# An antibody Fv against a bacterial carrier domain, mutant by mutant

The starting design was an antibody Fv modelled against a carrier domain-containing protein from the Terrabacteria group. All structures and binding effects described here were computed, and none was measured.

Target: MKKDEFINTIKEALQRDGELTEDMVLAELEEWDSLAALSIIAIFDKYFSIKYKYNDISKLYNIGDLIKLANGKLE

Starting design: VH: QVQLVESGPEMRKPGESLKISCKTSGYIDDFQRIAWVRQLPGKGLQWMGIILPGNGYTRYHPSVQGHVTMSTDSSLTTAYLQWSSLKASDTGIYYCARKGPGSGSRFGFESWGQGTLVTVSS VL: DIQLTQSPDSLAVSLGERATINCKSSQSLLYKSNGKNRLAWYQHKSGQPPKLLFFWASTRASGVSDRFSGSGSGTDFTLTIDNLQAEDVALYYCQHYIGSEYNFGQGTKLEIK

The two are predicted to dock like this:
């Protein structure tokens, strides 16, 4: 999966129409909540076979941190 | 049902420090945004700032930026509002509030503490 | 910064009549992805904490009487209290919640005429 495809998958999981860039702070996104975190955990499991815990997601600061959790599996 | 219980009334002199607390009846979820809201004498409600416990993110209203600090304890059951140097103009009632459970960012402030009266005078 | 201006500043209404409180935003509060507005209403009585009345402009919070209604979209919002009761005497505030900012309007004082 390419980085742009991953970012778009995250946008869809957040139900966000606006731009999503690497430097955007998660806490400042109105869509950043516990439901979003569960959806993101499901995305990592589905596309990368990585099983993250709730705390692994809730502690992230920005979109770039989500990209780092893909652990080099992006193209 | 999460209940918020604030610490009792405080009397201080200008220049003194103060830390007031807002204890929840349960665990503060990592996505539960906790706000502090004040009412100064003769004024309306003023949002002071918000904290996200999961990663410690804070955002302050410009009128209090650099004057107060918000924090939570490591067990995520208590939120704090702290001054290193109080001013007489800090006299007022201070409320903690949290957004609705589970959906954090999308609701109004559904749960409120009872308010802490802070009096700062010579 | 988003400014919220309430009107009137003070309002006196007879028991059993309708009170109308307006809130105007300097910017649209519409959240396009769900079609709802990022505005809340609060009631604040002396000696008590604020009470949430509405969020998303028109979604009633738990325990709020059906005599209250919230309406409006974009920049113009209205809180309506039908069949006014003595217990409705309070300060009323609108609030936006765009991004991580939660600014209040200046408040409207409601009294019995």

Residues are numbered sequentially along each chain, without an antibody numbering scheme.

The Fv sat across the target's acidic E30–D33 loop and the neighbouring helices. Heavy-chain CDR-H1 lay against target S34, A37, Y54 and S58, while CDR-H2 covered A27, E28 and K59. The light chain met target E30 and E31. Heavy-chain R59 and light-chain R38 formed salt bridges with target E28 and E30, respectively.

Each mutant was made from, and compared with, the best design so far, called the incumbent.

## 1. Heavy-chain G54L and G102F

Heavy-chain G54 grazed target S58 and K59, and G102 grazed target D33 and S34. Replacing both was predicted to impair binding severely. The mutant could not be placed reliably on the target. Either glycine may have provided clearance or a backbone shape that a bulky residue could not.

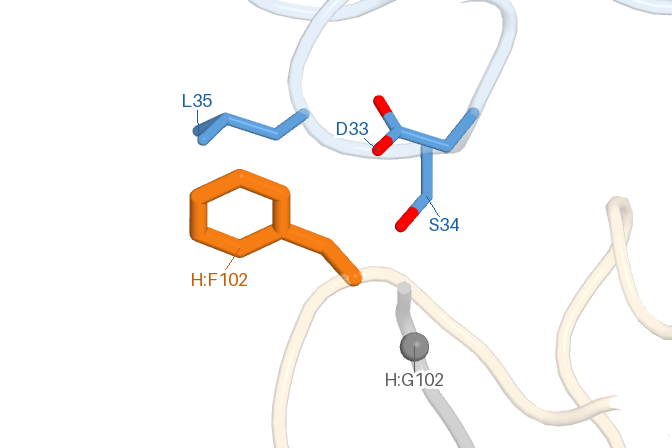
Heavy-chain G102F laid onto the earlier pose near target D33, S34 and L35, with the old side chain gray, the new one orange and target residues blue. Throughout, dashed lines are the polar contacts of just the one model drawn; only those that persist from model to model count as bonds in the text.

## 2. Heavy-chain S105R and light-chain Y31F

Heavy-chain S105 hydrogen-bonded to the backbone of target E30, and light-chain Y31 to target E31. The pair was predicted to impair binding. R105 gained a salt bridge with target D33 and a bond to the E31 backbone, while F31 only rested against E30 and E31. Light-chain G99 also lost its bond to E30. The new charge pair apparently did not repay the lost hydrogen bonds.

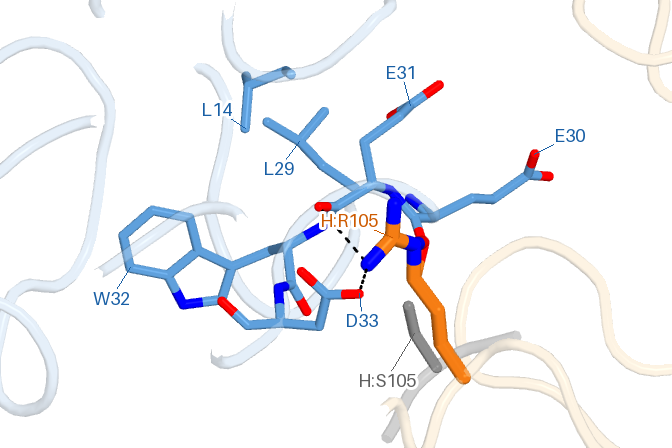
Heavy-chain S105R beside target E30, E31 and D33.

## 3. Heavy-chain D30T and N55D

Heavy-chain D30 hydrogen-bonded to target S58, while heavy-chain N55 leaned on target K59 and bonded to the L60 backbone. A large impairment of binding was predicted, and the pose became uncertain. Aspartate lacks asparagine's hydrogen-bond donor, which could matter beside a backbone carbonyl, but D30T may also have contributed.

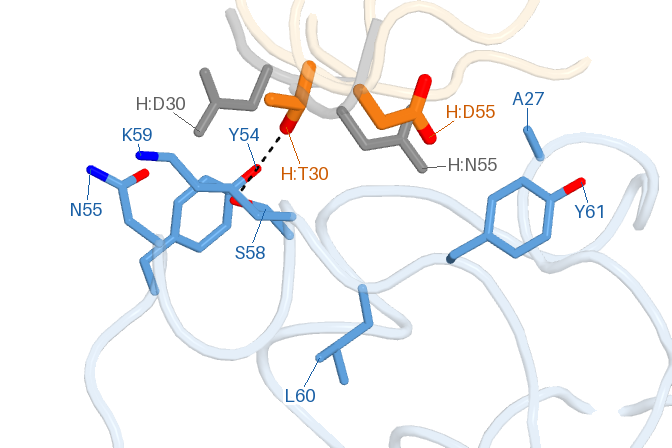
Heavy-chain N55D and D30T near target S58, K59 and L60.

## 4. Heavy-chain N55Y and S105Y

Tyrosine replaced heavy-chain N55 and S105, which bonded to the target backbone at L60 and E30, respectively. This mutant was predicted to impair binding, and no dependable placement emerged. Small polar groups can approach a backbone closely, whereas a ring may have been too large at either site.

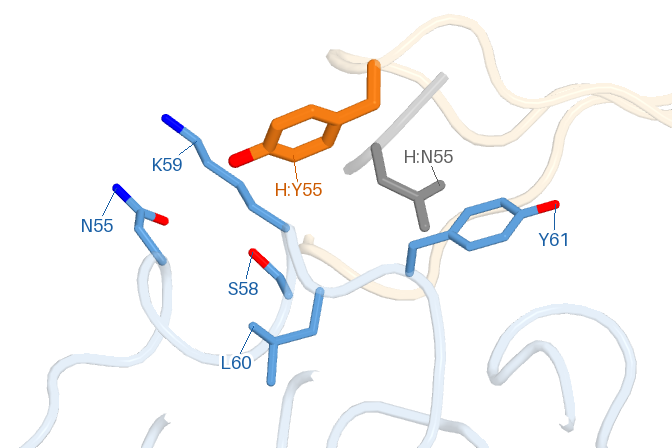
Heavy-chain N55Y laid onto the earlier pose near target K59, L60 and Y61.

## 5. Heavy-chain Y57L and light-chain S33R

Heavy-chain Y57 covered target V25, A27 and E28 and hydrogen-bonded to E28. Light-chain S33 only brushed target Q15 and D17. Together the mutations were predicted to impair binding greatly, leaving the pose unresolved. Losing the flat ring or crowding the interface with arginine could each explain this.

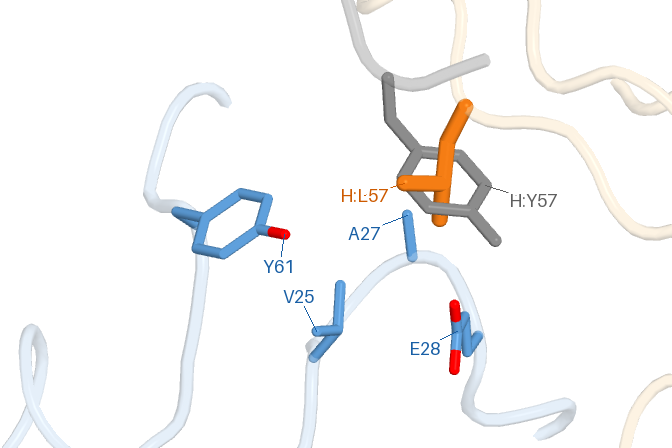
Heavy-chain Y57L near target V25, A27 and E28.

## 6. Heavy-chain R33W

Heavy-chain R33 hydrogen-bonded to the backbone of target A27 and W32. Tryptophan here was predicted to impair binding sharply, and the model settled on no trustworthy pose. Arginine can donate to several carbonyls at once, an arrangement that a rigid indole with a lone NH probably could not reproduce.

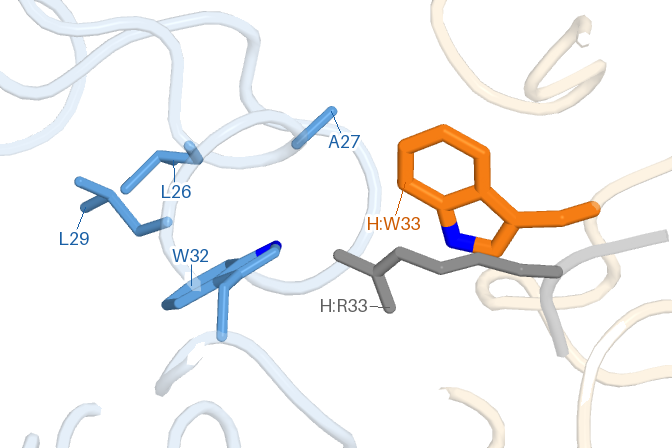
Heavy-chain R33W near target A27, L29 and W32.

## 7. Heavy-chain Y57F and light-chain S100A

Each mutation removed a hydroxyl. Heavy-chain Y57 had bonded to target E28, and light-chain S100 to the A27 backbone. The pair was predicted to improve binding and became the incumbent.

F57 lay against target V25, A27 and Y61, and A100 against E28. Light-chain Y31 gained bonds to target R16 and the E30 backbone, while light-chain G99 lost its bond to E30. Better nonpolar fit may have outweighed the lost bonds, though neither mutation could be credited alone.

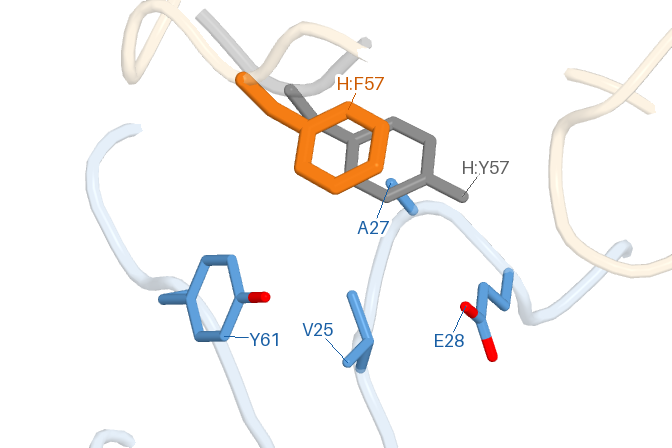
Heavy-chain Y57F near target V25, A27, E28 and Y61.

## 8. Heavy-chain D30P and light-chain Y31K

Heavy-chain D30 bonded to target S58, and light-chain Y31 to target R16, E31 and the E30 backbone. Binding was predicted to improve, so both mutations were carried forward.

P30 nestled against target Y54 and S58, and K31 formed salt bridges with E30 and E31. Heavy-chain F31 reached target I57 and heavy-chain R33 the L29 backbone, although light-chain S33 and W56 lost contacts with the acidic loop. Lysine plausibly complemented that loop's charge, and proline may have stiffened CDR-H1. Their effects were not separated.

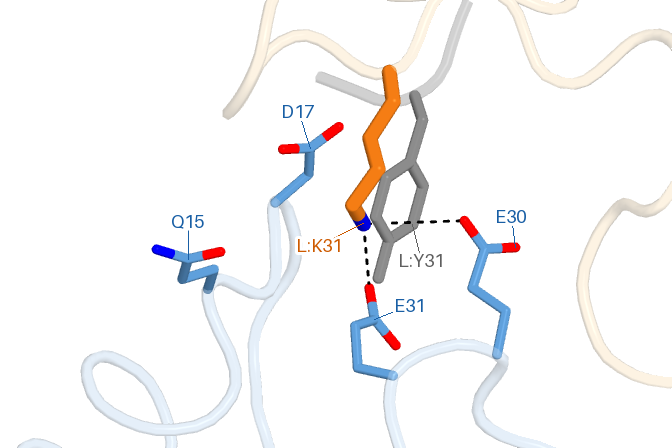
Light-chain Y31K near target E30 and E31, with the old binder laid onto the new pose.

## 9. Heavy-chain F57H

Heavy-chain F57 now rested on target V25, A27 and E28. Histidine was predicted to improve binding, making this mutant the incumbent. H57 gave up V25 but kept A27 and E28 and hydrogen-bonded to E28, which light-chain A100 also touched again. Tyrosine had offered that bond too, so the advantage may lie in delivering it from a compact ring.

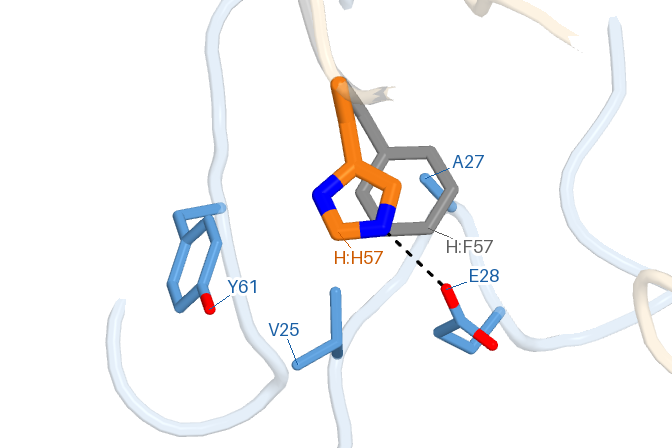
Heavy-chain F57H beside target A27 and E28.

## 10. Heavy-chain L52A and light-chain A100S

Heavy-chain L52 sat against target A27, and light-chain A100 against E28. Changing both was predicted to impair binding. A52 scarcely reached A27, while S100 still touched E28 without recovering its original backbone bond. Lost nonpolar contact at position 52 was a likely cost, though serine may have added to it.

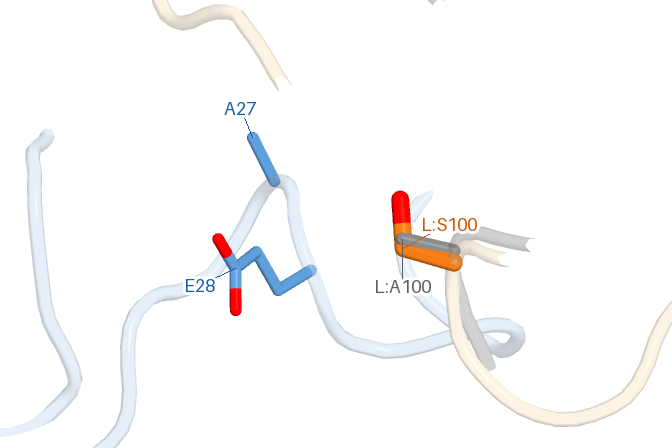
Light-chain A100S beside target A27 and E28.

## 11. Heavy-chain L52A and light-chain K31Y

Heavy-chain L52, against target A27, was shortened again. Light-chain K31, which bridged to target E30 and E31 and bonded to the Q15 backbone, reverted to tyrosine. The prediction was impaired binding. A52 again fell short, and Y31 hydrogen-bonded to Q15 and E31 but could form no salt bridges. Light-chain S33 also lost a bond to target D17. Both packing and charge pairing probably suffered.

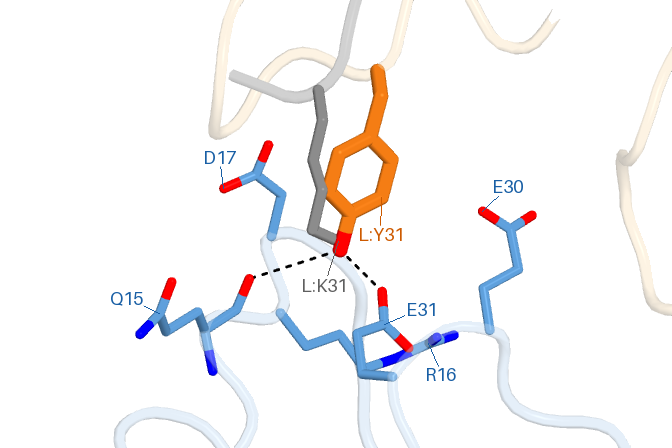
Light-chain K31Y near target Q15, E30 and E31.

## 12. Heavy-chain L52G and R106F

Heavy-chain L52 covered target A27, and heavy-chain R106 formed a salt bridge with target D33. These mutations were predicted to impair binding heavily. G52 hardly met A27, and F106 found no lasting partner. CDR-H3 gained backbone bonds to target D33 and S34, but heavy-chain F31, R33 and N55 each lost a contact. Removing both a packing group and a charge may have shifted the whole interface.

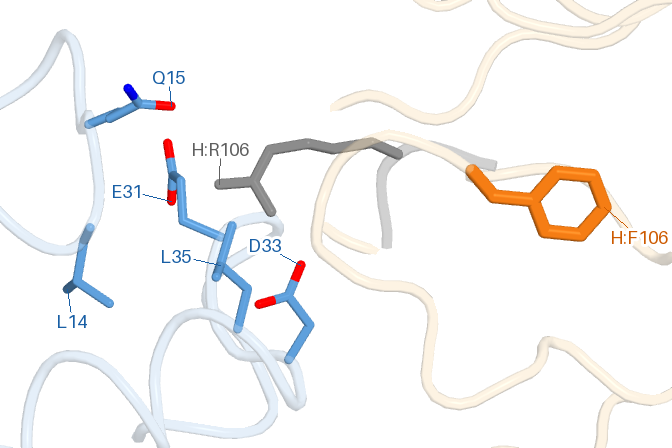
Heavy-chain R106F near target E31, D33 and L35.

## 13. Heavy-chain R33W

This mutation was retried on the current incumbent, where heavy-chain R33 bonded to the backbone of target A27, L29 and W32. Once more it was predicted to impair binding severely. W33 touched A27 but made none of those bonds, and new contacts from heavy-chain R106 to target E31 and D33 did not compensate. This supported the inference that arginine's hydrogen-bond donors mattered more than bulk.

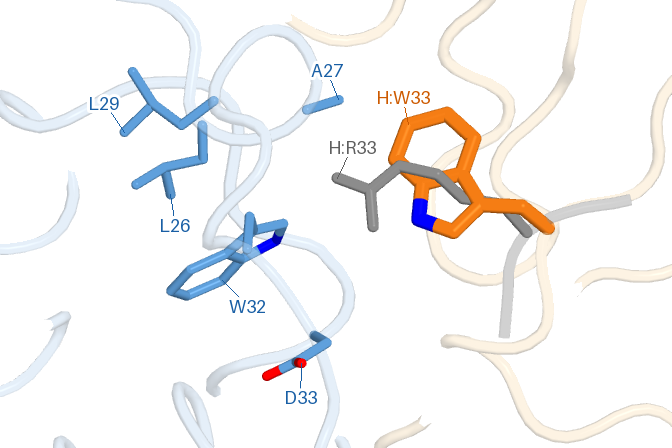
Heavy-chain R33W beside target A27, L29 and W32.

## 14. Light-chain L30I

Light-chain L30 made only glancing contact with target D17. Isoleucine was predicted to leave binding essentially unchanged, and the incumbent stayed. I30 had no persistent target contact, although light-chain K32 now leaned on D17. A conservative swap at the rim presumably had little to disturb.

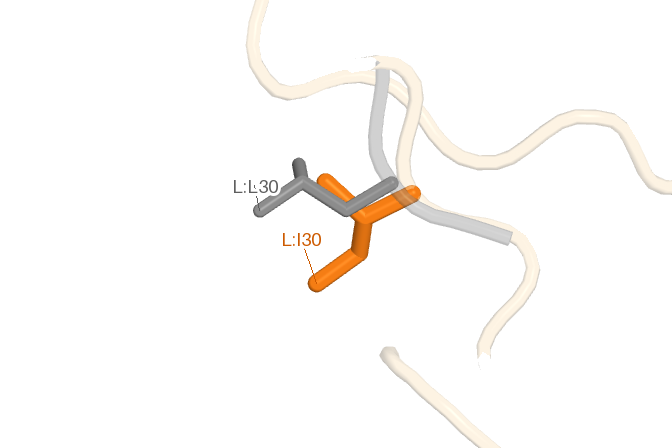
Light-chain L30I, with no target residue close enough to be drawn.

## 15. Heavy-chain P30Q and G102S

Heavy-chain P30 lay against target Y54 and S58, and the backbone of heavy-chain G102 bonded to target S34. The mutant was predicted to impair binding. Q30 left Y54 but hydrogen-bonded to target N55 and S58, S102 kept the S34 bond, and heavy-chain G54 gained one to target K59. These contacts did not readily explain the decline, which may reflect altered loop shapes.

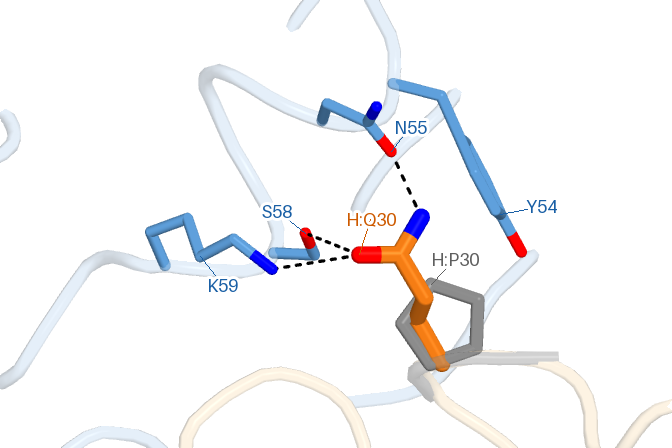
Heavy-chain P30Q near target Y54, N55 and S58.

## 16. Heavy-chain L52I

Heavy-chain L52, resting on target A27, was exchanged for its isomer. Isoleucine was predicted to impair binding. It still touched A27, so the contacts offered no explanation. Branching closer to the backbone may have fitted less well, suggesting that shape mattered as well as hydrophobicity.

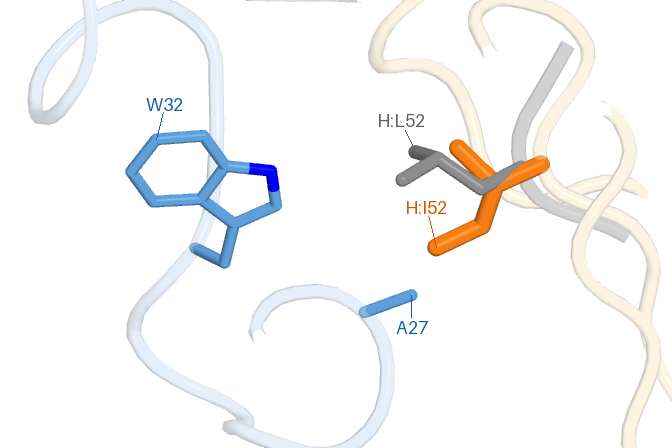
Heavy-chain L52I near target A27 and W32.

## 17. Heavy-chain F31K and light-chain K32H

Heavy-chain F31 sat among target W32, D33, S34, A37, Y54, I57 and S58. The backbone of light-chain K32 bonded to target D17. Binding was predicted to be greatly impaired, and no reliable pose was found. Putting a charge into the phenylalanine's largely nonpolar pocket was the likelier cause, though it was not tested alone.

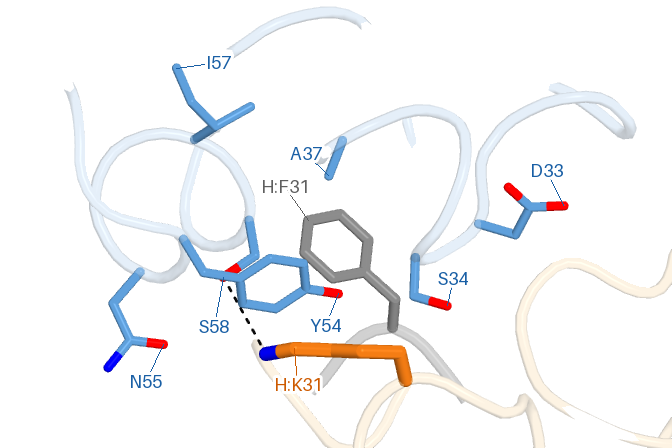
Heavy-chain F31K among target A37, Y54, I57 and S58.

## 18. Heavy-chain G54N and N55L

Heavy-chain G54 skimmed target S58 and K59, while heavy-chain N55 touched K59 and bonded to the L60 backbone. The pair was predicted to impair binding drastically, and the placement became unreliable. Leucine could not make the side-chain hydrogen bond, and the turn may have needed glycine. Every mutant at either position had fared worse, but always with a second mutation present.

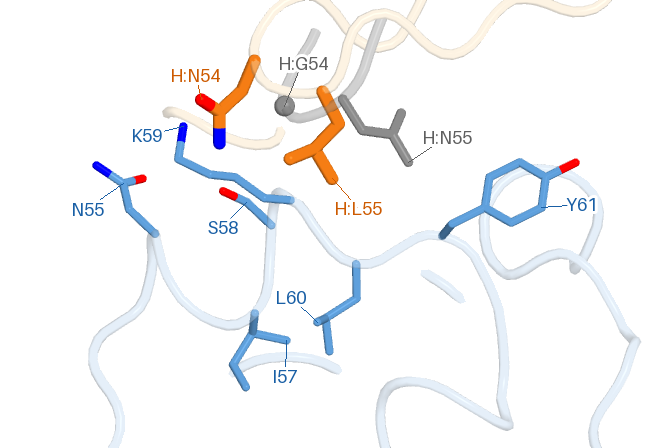
Heavy-chain N55L and G54N laid onto the earlier pose near target S58, K59 and L60.

## The best design and what the target wants

Mutant 9 was the best overall, carrying heavy-chain D30P and Y57H and light-chain Y31K and S100A. It was predicted to improve binding greatly over the start, with a confidently modelled interface.

Final design: VH: QVQLVESGPEMRKPGESLKISCKTSGYIDPFQRIAWVRQLPGKGLQWMGIILPGNGHTRYHPSVQGHVTMSTDSSLTTAYLQWSSLKASDTGIYYCARKGPGSGSRFGFESWGQGTLVTVSS VL: DIQLTQSPDSLAVSLGERATINCKSSQSLLKKSNGKNRLAWYQHKSGQPPKLLFFWASTRASGVSDRFSGSGSGTDFTLTIDNLQAEDVALYYCQHYIGAEYNFGQGTKLEIK

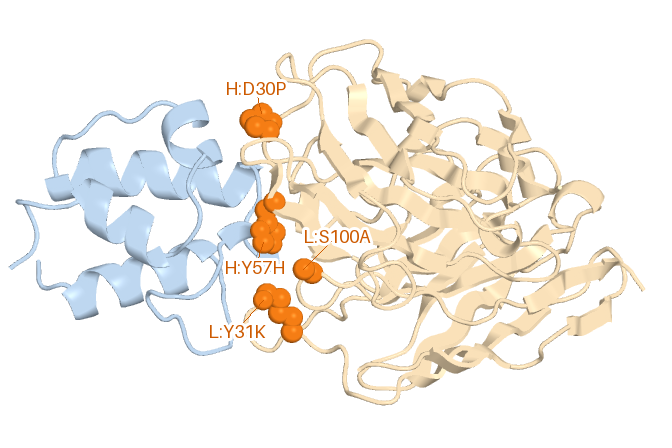
The final complex, with the target pale blue, the binder pale orange and side chains that differ from the start as orange spheres.

The predictions favored positive charges facing the target's acidic residues: heavy-chain R59 at E28, heavy-chain R106 at D33, light-chain R38 at E30, and light-chain K31 at E30 and E31. Among single mutations, the clearest evidence supported heavy-chain R33 for bonding to the target backbone, leucine at heavy-chain 52 against A27, and histidine at heavy-chain 57 beside E28.

With less certainty, they favored heavy-chain F31 in the pocket by target A37, Y54 and I57, with heavy-chain P30 alongside and light-chain A100 against E28. Heavy-chain N55 and S105 appeared to suit the target backbone as small polar partners, and glycine remained preferred at heavy-chain 54 and 102.

The changes to avoid, by these predictions, were bulk at those small residues, charge in the phenylalanine pocket, tryptophan at heavy-chain 33, and a shortened or differently branched heavy-chain 52. Extra hydrogen bonds or salt bridges did not by themselves make a design better.